Student: The target is a peptidoglycan binding-like domain-containing protein from Sulfurovum sp. bin170: MNETDFESLKLGCQGSMVLIAQKMLNSIGYQLEENGDFDIKMEQAVRDFQIDSNSLAVNGVIDSETMIAIDTAISLQKAS

The starting binder is an antibody Fv: VH: EVQLVESGGGLVQPGGSLRLSCAASGFTVSNYAMHWVRQAPGKGLEWVASITPRIDDTSYADSVKGRFTISADTSKNTAYLQMNSLRAEDTAVYYCARRQYRRLKYWGQGTLVTVSS VL: DIQMTQSPSSLSASVGDRVTITCRASQSEEIYVAWYQQKPGKAPKLLIYSASRLQSGVPSRFSGSRSGTDFTLTISSLQPEDFATYYCQQSWEYPYTFGQGTKVEIK

Predicted starting complex, target first:
Amino acid sequence: MNETDFESLKLGCQGSMVLIAQKMLNSIGYQLEENGDFDIKMEQAVRDFQIDSNSLAVNGVIDSETMIAIDTAISLQKAS
Amino acid sequence: EVQLVESGGGLVQPGGSLRLSCAASGFTVSNYAMHWVRQAPGKGLEWVASITPRIDDTSYADSVKGRFTISADTSKNTAYLQMNSLRAEDTAVYYCARRQYRRLKYWGQGTLVTVSS
Amino acid sequence: DIQMTQSPSSLSASVGDRVTITCRASQSEEIYVAWYQQKPGKAPKLLIYSASRLQSGVPSRFSGSRSGTDFTLTISSLQPEDFATYYCQQSWEYPYTFGQGTKVEIK
């Protein structure tokens, strides 16, 4: 984790980092359009992920802790 | 690592009460959505109730609403299903399950509740 | 509430057969659907989530798909250990709901 450079992704954000997050969440099993637009459906999926993750704030915002948790969840799913 | 163990099932008369326990290990129960799903003998699965402690949310199937109460006790790492005003049609194996990313990934072994005179 | 109408209720098949089981949701195409396998005396086991994604450790002969409100579980080449009852489930909104189940039996 880069302590000083992570910019949170939230409702209204657009761009390649939002697209990457959409692809990551979809690999866990969420059903987002991969369009680079952080919309209400994406916010809800982030809240759902945070509810199902230990100790994350449930606020629909992808901060550094949430991004690390998503990456960890993807890694654990690939273990077999 | 993640384990769920149900207990508290048994024989009870119609109109009686019973409390089921779902003891969890490998995670903290108050951090996740916990569910009860039941299966009457020879029948399919029926979702019963859920609790999501982190957002103070509970939900119930219409068939049990007003009679059953789901709860969680963090100090004992256990979820409960309090079943009141039991009816013959409540006879089932009761499973607890933990939700993970919008699916029920972890299940206990089930505990049998028989409601009969 | 979202109803899941599962068909068939039972089917007979031989080892090696392709088996297809269908669930139809009563509303909205934007739902989360999972598929579970259950053997006698055992808890259900998650096979497929998000309509088409394979749970870790589940053999690749299992697959899921969606077309509109229709969801399908396919076993491409049935194995002896696949004789079981299968359930679809929606987890989009409470109350969560299951299909009535499909028992897959040896022919």

Where do they meet?

Tutor: I number each chain sequentially and mark the binder's heavy and light chain residues HC and LC; unmarked residues are the target's. The structures and binding outcomes here are all computed predictions, not measurements.

In HC CDR3, HC R99 and HC R102 form salt bridges with D52 and D48 respectively, while HC Y101 lies against I28, Y30, F49, D52 and A73. HC CDR1 and CDR2 meet the end of a helix and the following loop, from Q50 to L56. The light chain mainly covers N26 to Q31.

Student: Taking this design as the incumbent, what is the expected binding outcome of HC R103A?

Tutor: Probably diminished binding. The arginine hydrogen-bonds to Q77 and the I28 backbone, and alanine reaches neither. HC Y101 also loses its packing against I28 and D52, so the arginine may help seat the whole loop.

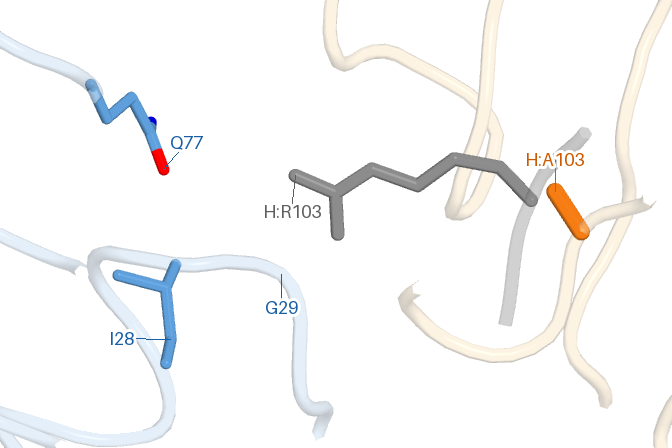
HC R103A, with the old side chain gray, the new one orange, and target residues I28, G29 and Q77 blue. The close-ups each come from a single predicted structure, whose polar contacts are dashed; the text counts only contacts that most of the models share.

Student: Characterise the binding outcome of LC Y32P.

Tutor: Predicted binding is about unchanged, so the incumbent stays. Tyrosine rests against Y30 and Q31, whereas proline only grazes Q31. HC R102 gains packing against Y30, A45 and D48, which may compensate.

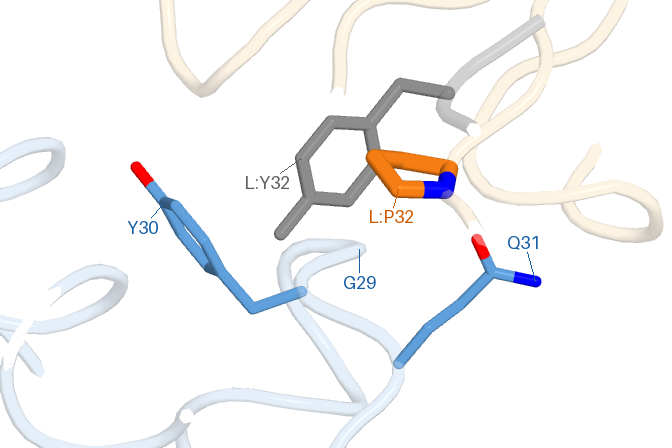
LC Y32P beside target residues G29, Y30 and Q31.

Student: With HC N31D and LC S56Y, does the binder become less sticky?

Tutor: No, it is predicted to be about equally sticky, and neither change is kept. The aspartate gives up a hydrogen bond to N54. The tyrosine leans on K78, where serine only skims Q77 and S80. A loss and a gain may cancel, or both may matter little.

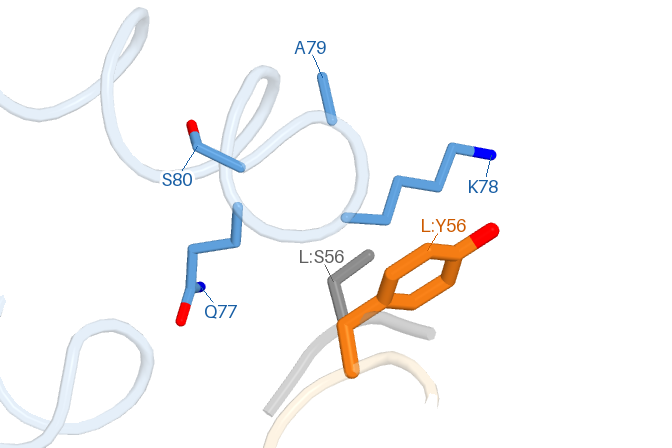
LC S56Y near target residues Q77, K78, A79 and S80.

Student: Imagine the incumbent with only HC R54L and LC Y32T changed. How does its affinity compare?

Tutor: Its predicted affinity is far lower. HC R54 hydrogen-bonds to the backbone of Q50, I51, S53 and L56, which a leucine side chain cannot do. Threonine lacks the ring that covers Y30 and Q31. The variant cannot be placed reliably, and this step does not separate the changes.

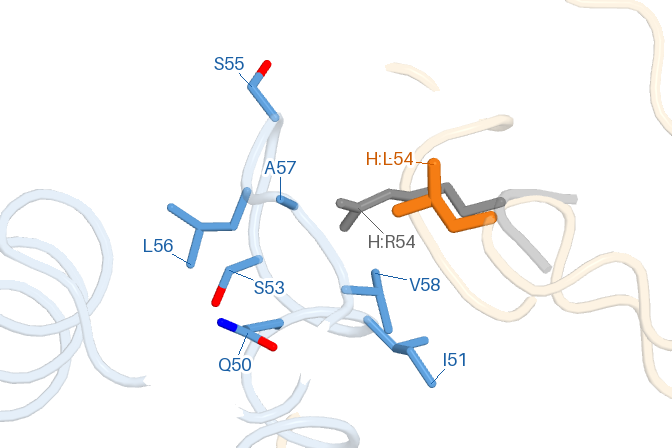
HC R54L laid onto the earlier design's pose, near target residues Q50, I51, S53 and L56.

Student: What do HC R102G and LC Y32P together do to affinity?

Tutor: They are predicted to lower it sharply, leaving no dependable binding geometry. Glycine removes the salt bridge to D48 and may loosen the loop. Since LC Y32P alone is tolerated, suspicion falls on HC R102G, although the proline may make the binder more reliant on that arginine.

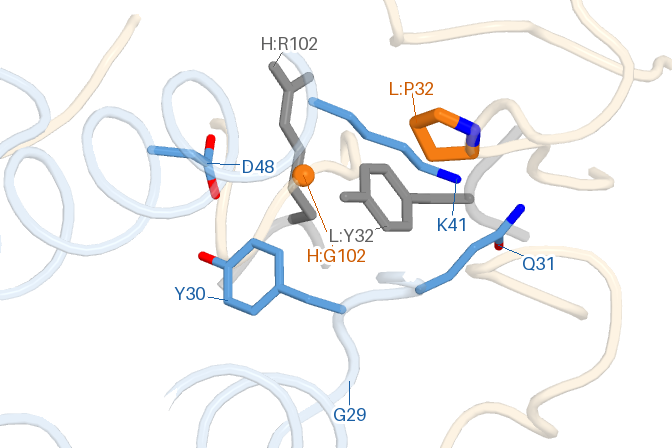
HC R102G and LC Y32P with target residues Y30, Q31, K41 and D48.

Student: Does LC Y32R reduce how well the binder holds on?

Tutor: Yes, the modelled hold is greatly reduced. A long, charged side chain replaces the ring against Y30 and Q31, and the new contacts are uncertain. Proline also removes that ring without harm, so the trouble probably lies in what arginine adds, perhaps positive charge near the arginine-rich HC CDR3.

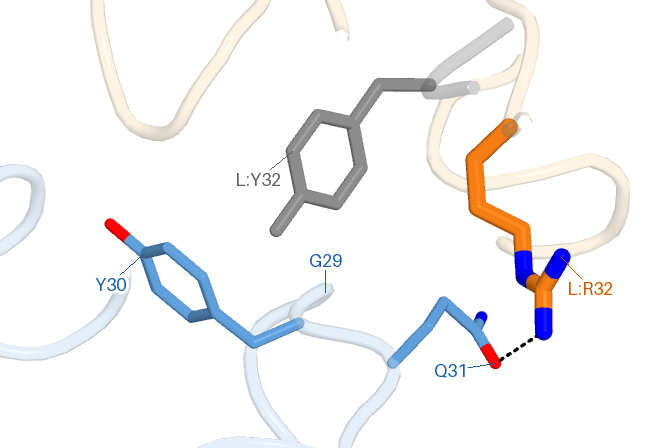
LC Y32R beside target residues G29, Y30 and Q31.

Student: What outcome is expected from HC R102Q with LC S56D?

Tutor: Probably much diminished binding, with no clear docking position. Glutamine is polar but cannot form the salt bridge to D48. LC S56 has little contact to lose, so I suspect the missing arginine, though the added aspartate could contribute.

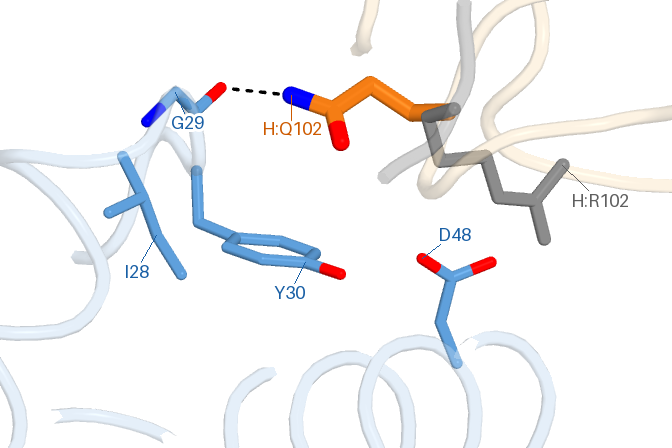
HC R102Q with target residues I28, G29, Y30 and D48.

Student: How would you characterise binding with HC Y32F and LC Y49D?

Tutor: It is predicted to be impaired. HC Y32 lies against D52 and N54, while phenylalanine only brushes D52. LC Y49, a framework residue, touches G29 and hydrogen-bonds to Q77, and aspartate does neither. HC R103 also loses its bonds to I28 and Q77. LC R53 picks up bonds to S27 and Q77, apparently without making up the difference. Either change could be responsible.

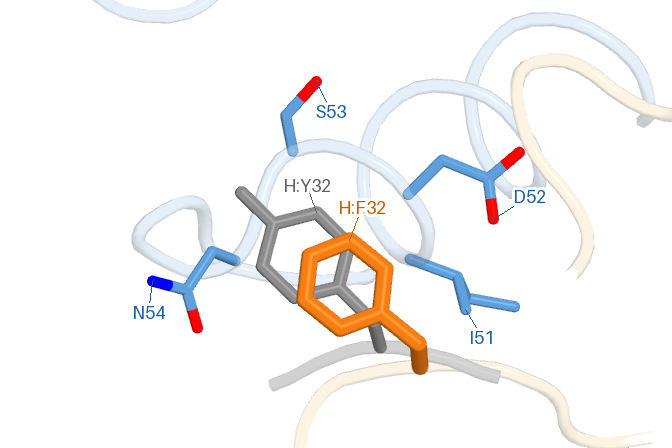
HC Y32F beside target residues I51, D52, S53 and N54.

Student: Does HC Y32V make the binder less sticky?

Tutor: No, computed binding is about the same, and the incumbent stays. Valine gives up the packing on D52 and N54 and scarcely reaches I51. Meanwhile HC T52 meets I51, and LC Y32 bonds to the Q31 backbone. The HC Y32 ring seems dispensable.

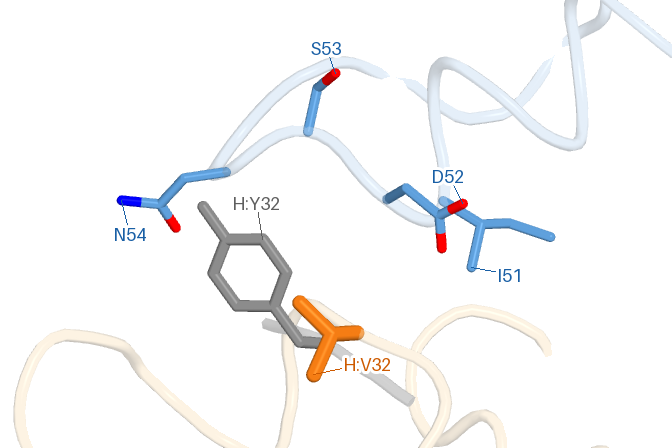
HC Y32V beside target residues I51, D52, S53 and N54.

Student: Suppose the only difference from the incumbent is HC R54L. How does affinity compare?

Tutor: It is predicted to be lower, and the bound arrangement is uncertain. Backbone carbonyls exposed at the end of a helix suit a positive hydrogen-bond donor, so leucine probably leaves them without a partner. The drop is smaller than with LC Y32T included, suggesting that threonine adds harm in that pair.

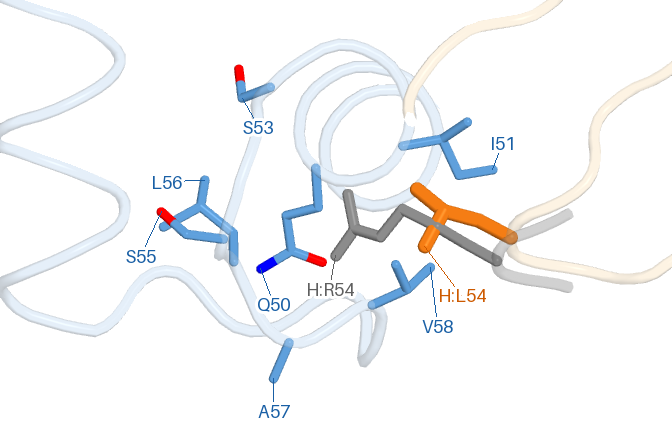
HC R54L near target residues Q50, I51, S53 and L56.

Student: What does HC Y32R do to affinity?

Tutor: It raises predicted affinity, and this variant becomes the incumbent. Arginine keeps the packing against D52 and adds hydrogen bonds to the D52 backbone and to N54. LC S50 also settles against Q31. With valine making little difference here, the gain plausibly comes from a long donor reaching polar groups that tyrosine only rests on.

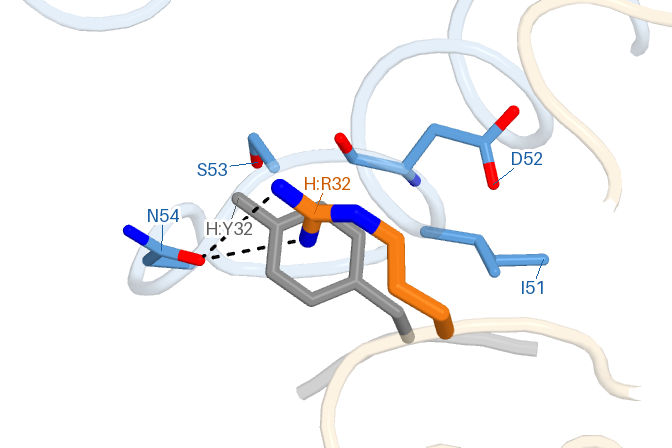
HC Y32R beside target residues I51, D52, S53 and N54.

Student: Does LC Y32S loosen this incumbent's hold?

Tutor: Yes, the predicted hold is reduced. Tyrosine here packs against Y30 and Q31 and bonds to the Q31 backbone, while serine makes only glancing contact with G29 and Q31. Neighbouring LC I31 also loses its backbone bond to Q31. That bond survives with the tolerated proline, so loop shape may matter more than the ring itself.

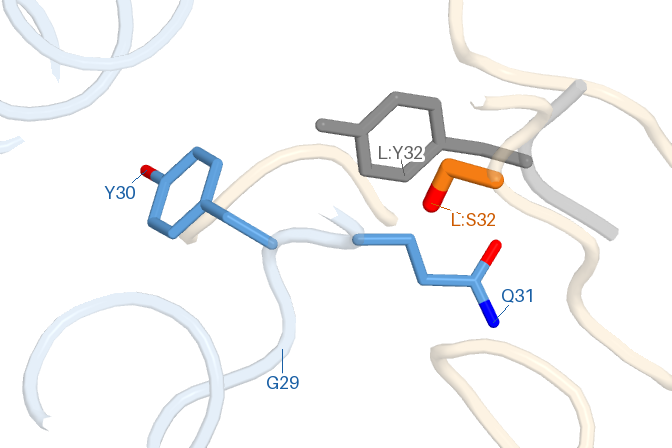
LC Y32S beside target residues G29, Y30 and Q31.

Student: What is the expected outcome of HC D57E?

Tutor: Probably improved binding, and the change joins HC Y32R in the incumbent. This CDR2 side chain keeps its charge and grows by one carbon. Neither version has a lasting contact with the target, so the contacts do not explain the gain.

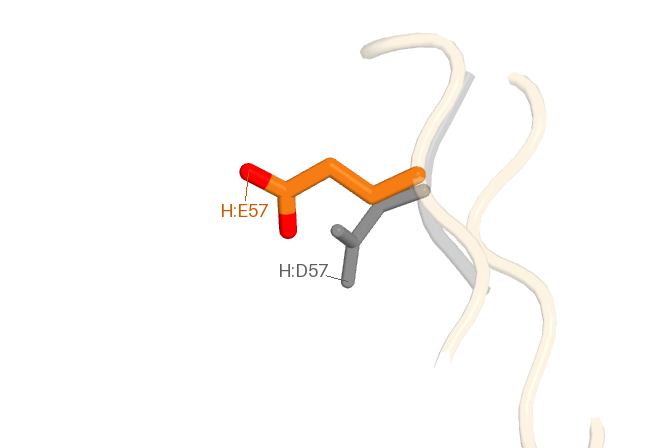
HC D57E, with no target residue close enough to be drawn.

Student: Characterise binding with HC R54M and HC R99N.

Tutor: It is predicted to be severely impaired. In the incumbent, HC R54 bonds to the backbone of Q50, S53 and L56, and methionine trades this for packing against V58. Asparagine loses the salt bridge that HC R99 makes with D52. Both changes remove a positive charge from a likely partner, and their shares cannot be separated.

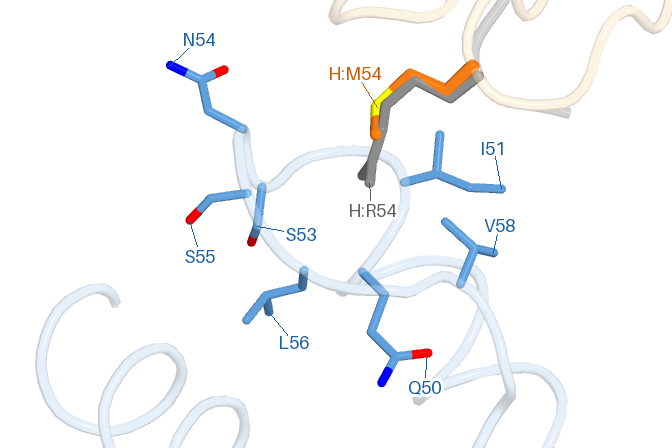
HC R54M near target residues Q50, S53, L56 and V58.

Student: With HC Q100R and HC R102E, does the binder become less sticky?

Tutor: Yes, it is predicted to be far less sticky, with no trustworthy placement. HC Q100 has only a faint contact with D52 to lose. Glutamate replaces the partner of D48 with a like charge, which probably repels it. An arginine added nearby does not rescue the design, though its own effect is unknown.

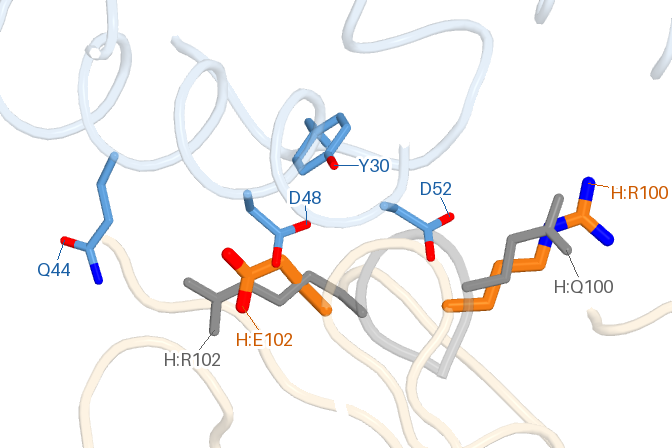
HC R102E and HC Q100R with target residues Y30, Q44, D48 and D52.

Student: Imagine the incumbent with HC R54K and LC R53K. How does its affinity compare?

Tutor: Its predicted affinity is higher, and both changes are kept. HC K54 still bonds to the backbone of Q50 and S53, exchanges the L56 bond for one to I51, and packs against I51. LC K53 gives up arginine's bond to the N26 backbone and rests on G29. HC R32 loses a bond to the S53 backbone. The slimmer lysines may fit better while preserving charge, but neither can take the credit alone.

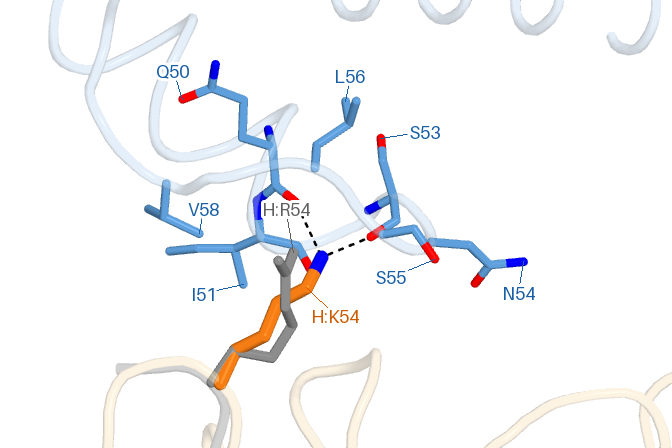
HC R54K near target residues Q50, I51, S53 and L56.

Student: Which design is best overall?

Tutor: The one carrying HC Y32R, HC R54K, HC D57E and LC R53K. It is predicted to bind far better than the start, with a confidently modelled interface: VH: EVQLVESGGGLVQPGGSLRLSCAASGFTVSNRAMHWVRQAPGKGLEWVASITPKIDETSYADSVKGRFTISADTSKNTAYLQMNSLRAEDTAVYYCARRQYRRLKYWGQGTLVTVSS VL: DIQMTQSPSSLSASVGDRVTITCRASQSEEIYVAWYQQKPGKAPKLLIYSASKLQSGVPSRFSGSRSGTDFTLTISSLQPEDFATYYCQQSWEYPYTFGQGTKVEIK

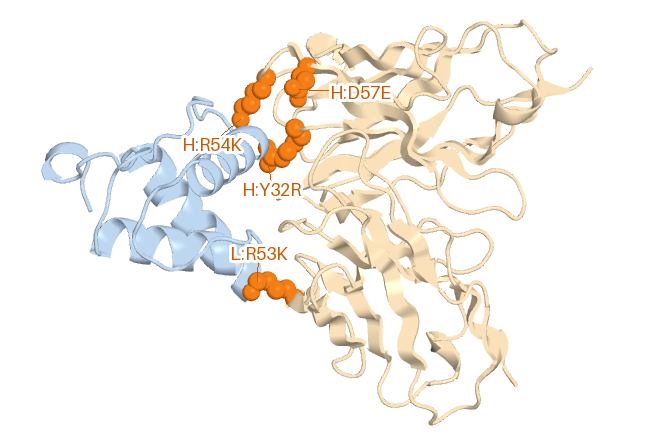
The final complex, with the target pale blue, the binder pale orange, and side chains that differ from the start as orange spheres.

Student: So what does this target want from a binder?

Tutor: The predictions favor positive hydrogen-bond donors along the acidic helix and its end. That means arginine at HC 102 for D48, arginine at HC 32 for D52 and N54, and lysine or arginine at HC 54 for the exposed backbone. HC R99 also seems worth keeping for D52, although it and HC R102 are only ever changed alongside other residues.

Around I28 to Q31, they favor HC R103 reaching the backbone and tyrosine at LC 32, and probably at LC 49. HC Y101 supplies broad aromatic packing, but no step tests it. Glutamate is favored at HC 57 for reasons unclear.

They argue against hydrophobic replacements at HC 54, neutral or acidic ones at HC 102, alanine at HC 103, and arginine or serine at LC 32. Positive charge appears useful where it has a carboxylate or carbonyl to meet, rather than everywhere on the interface.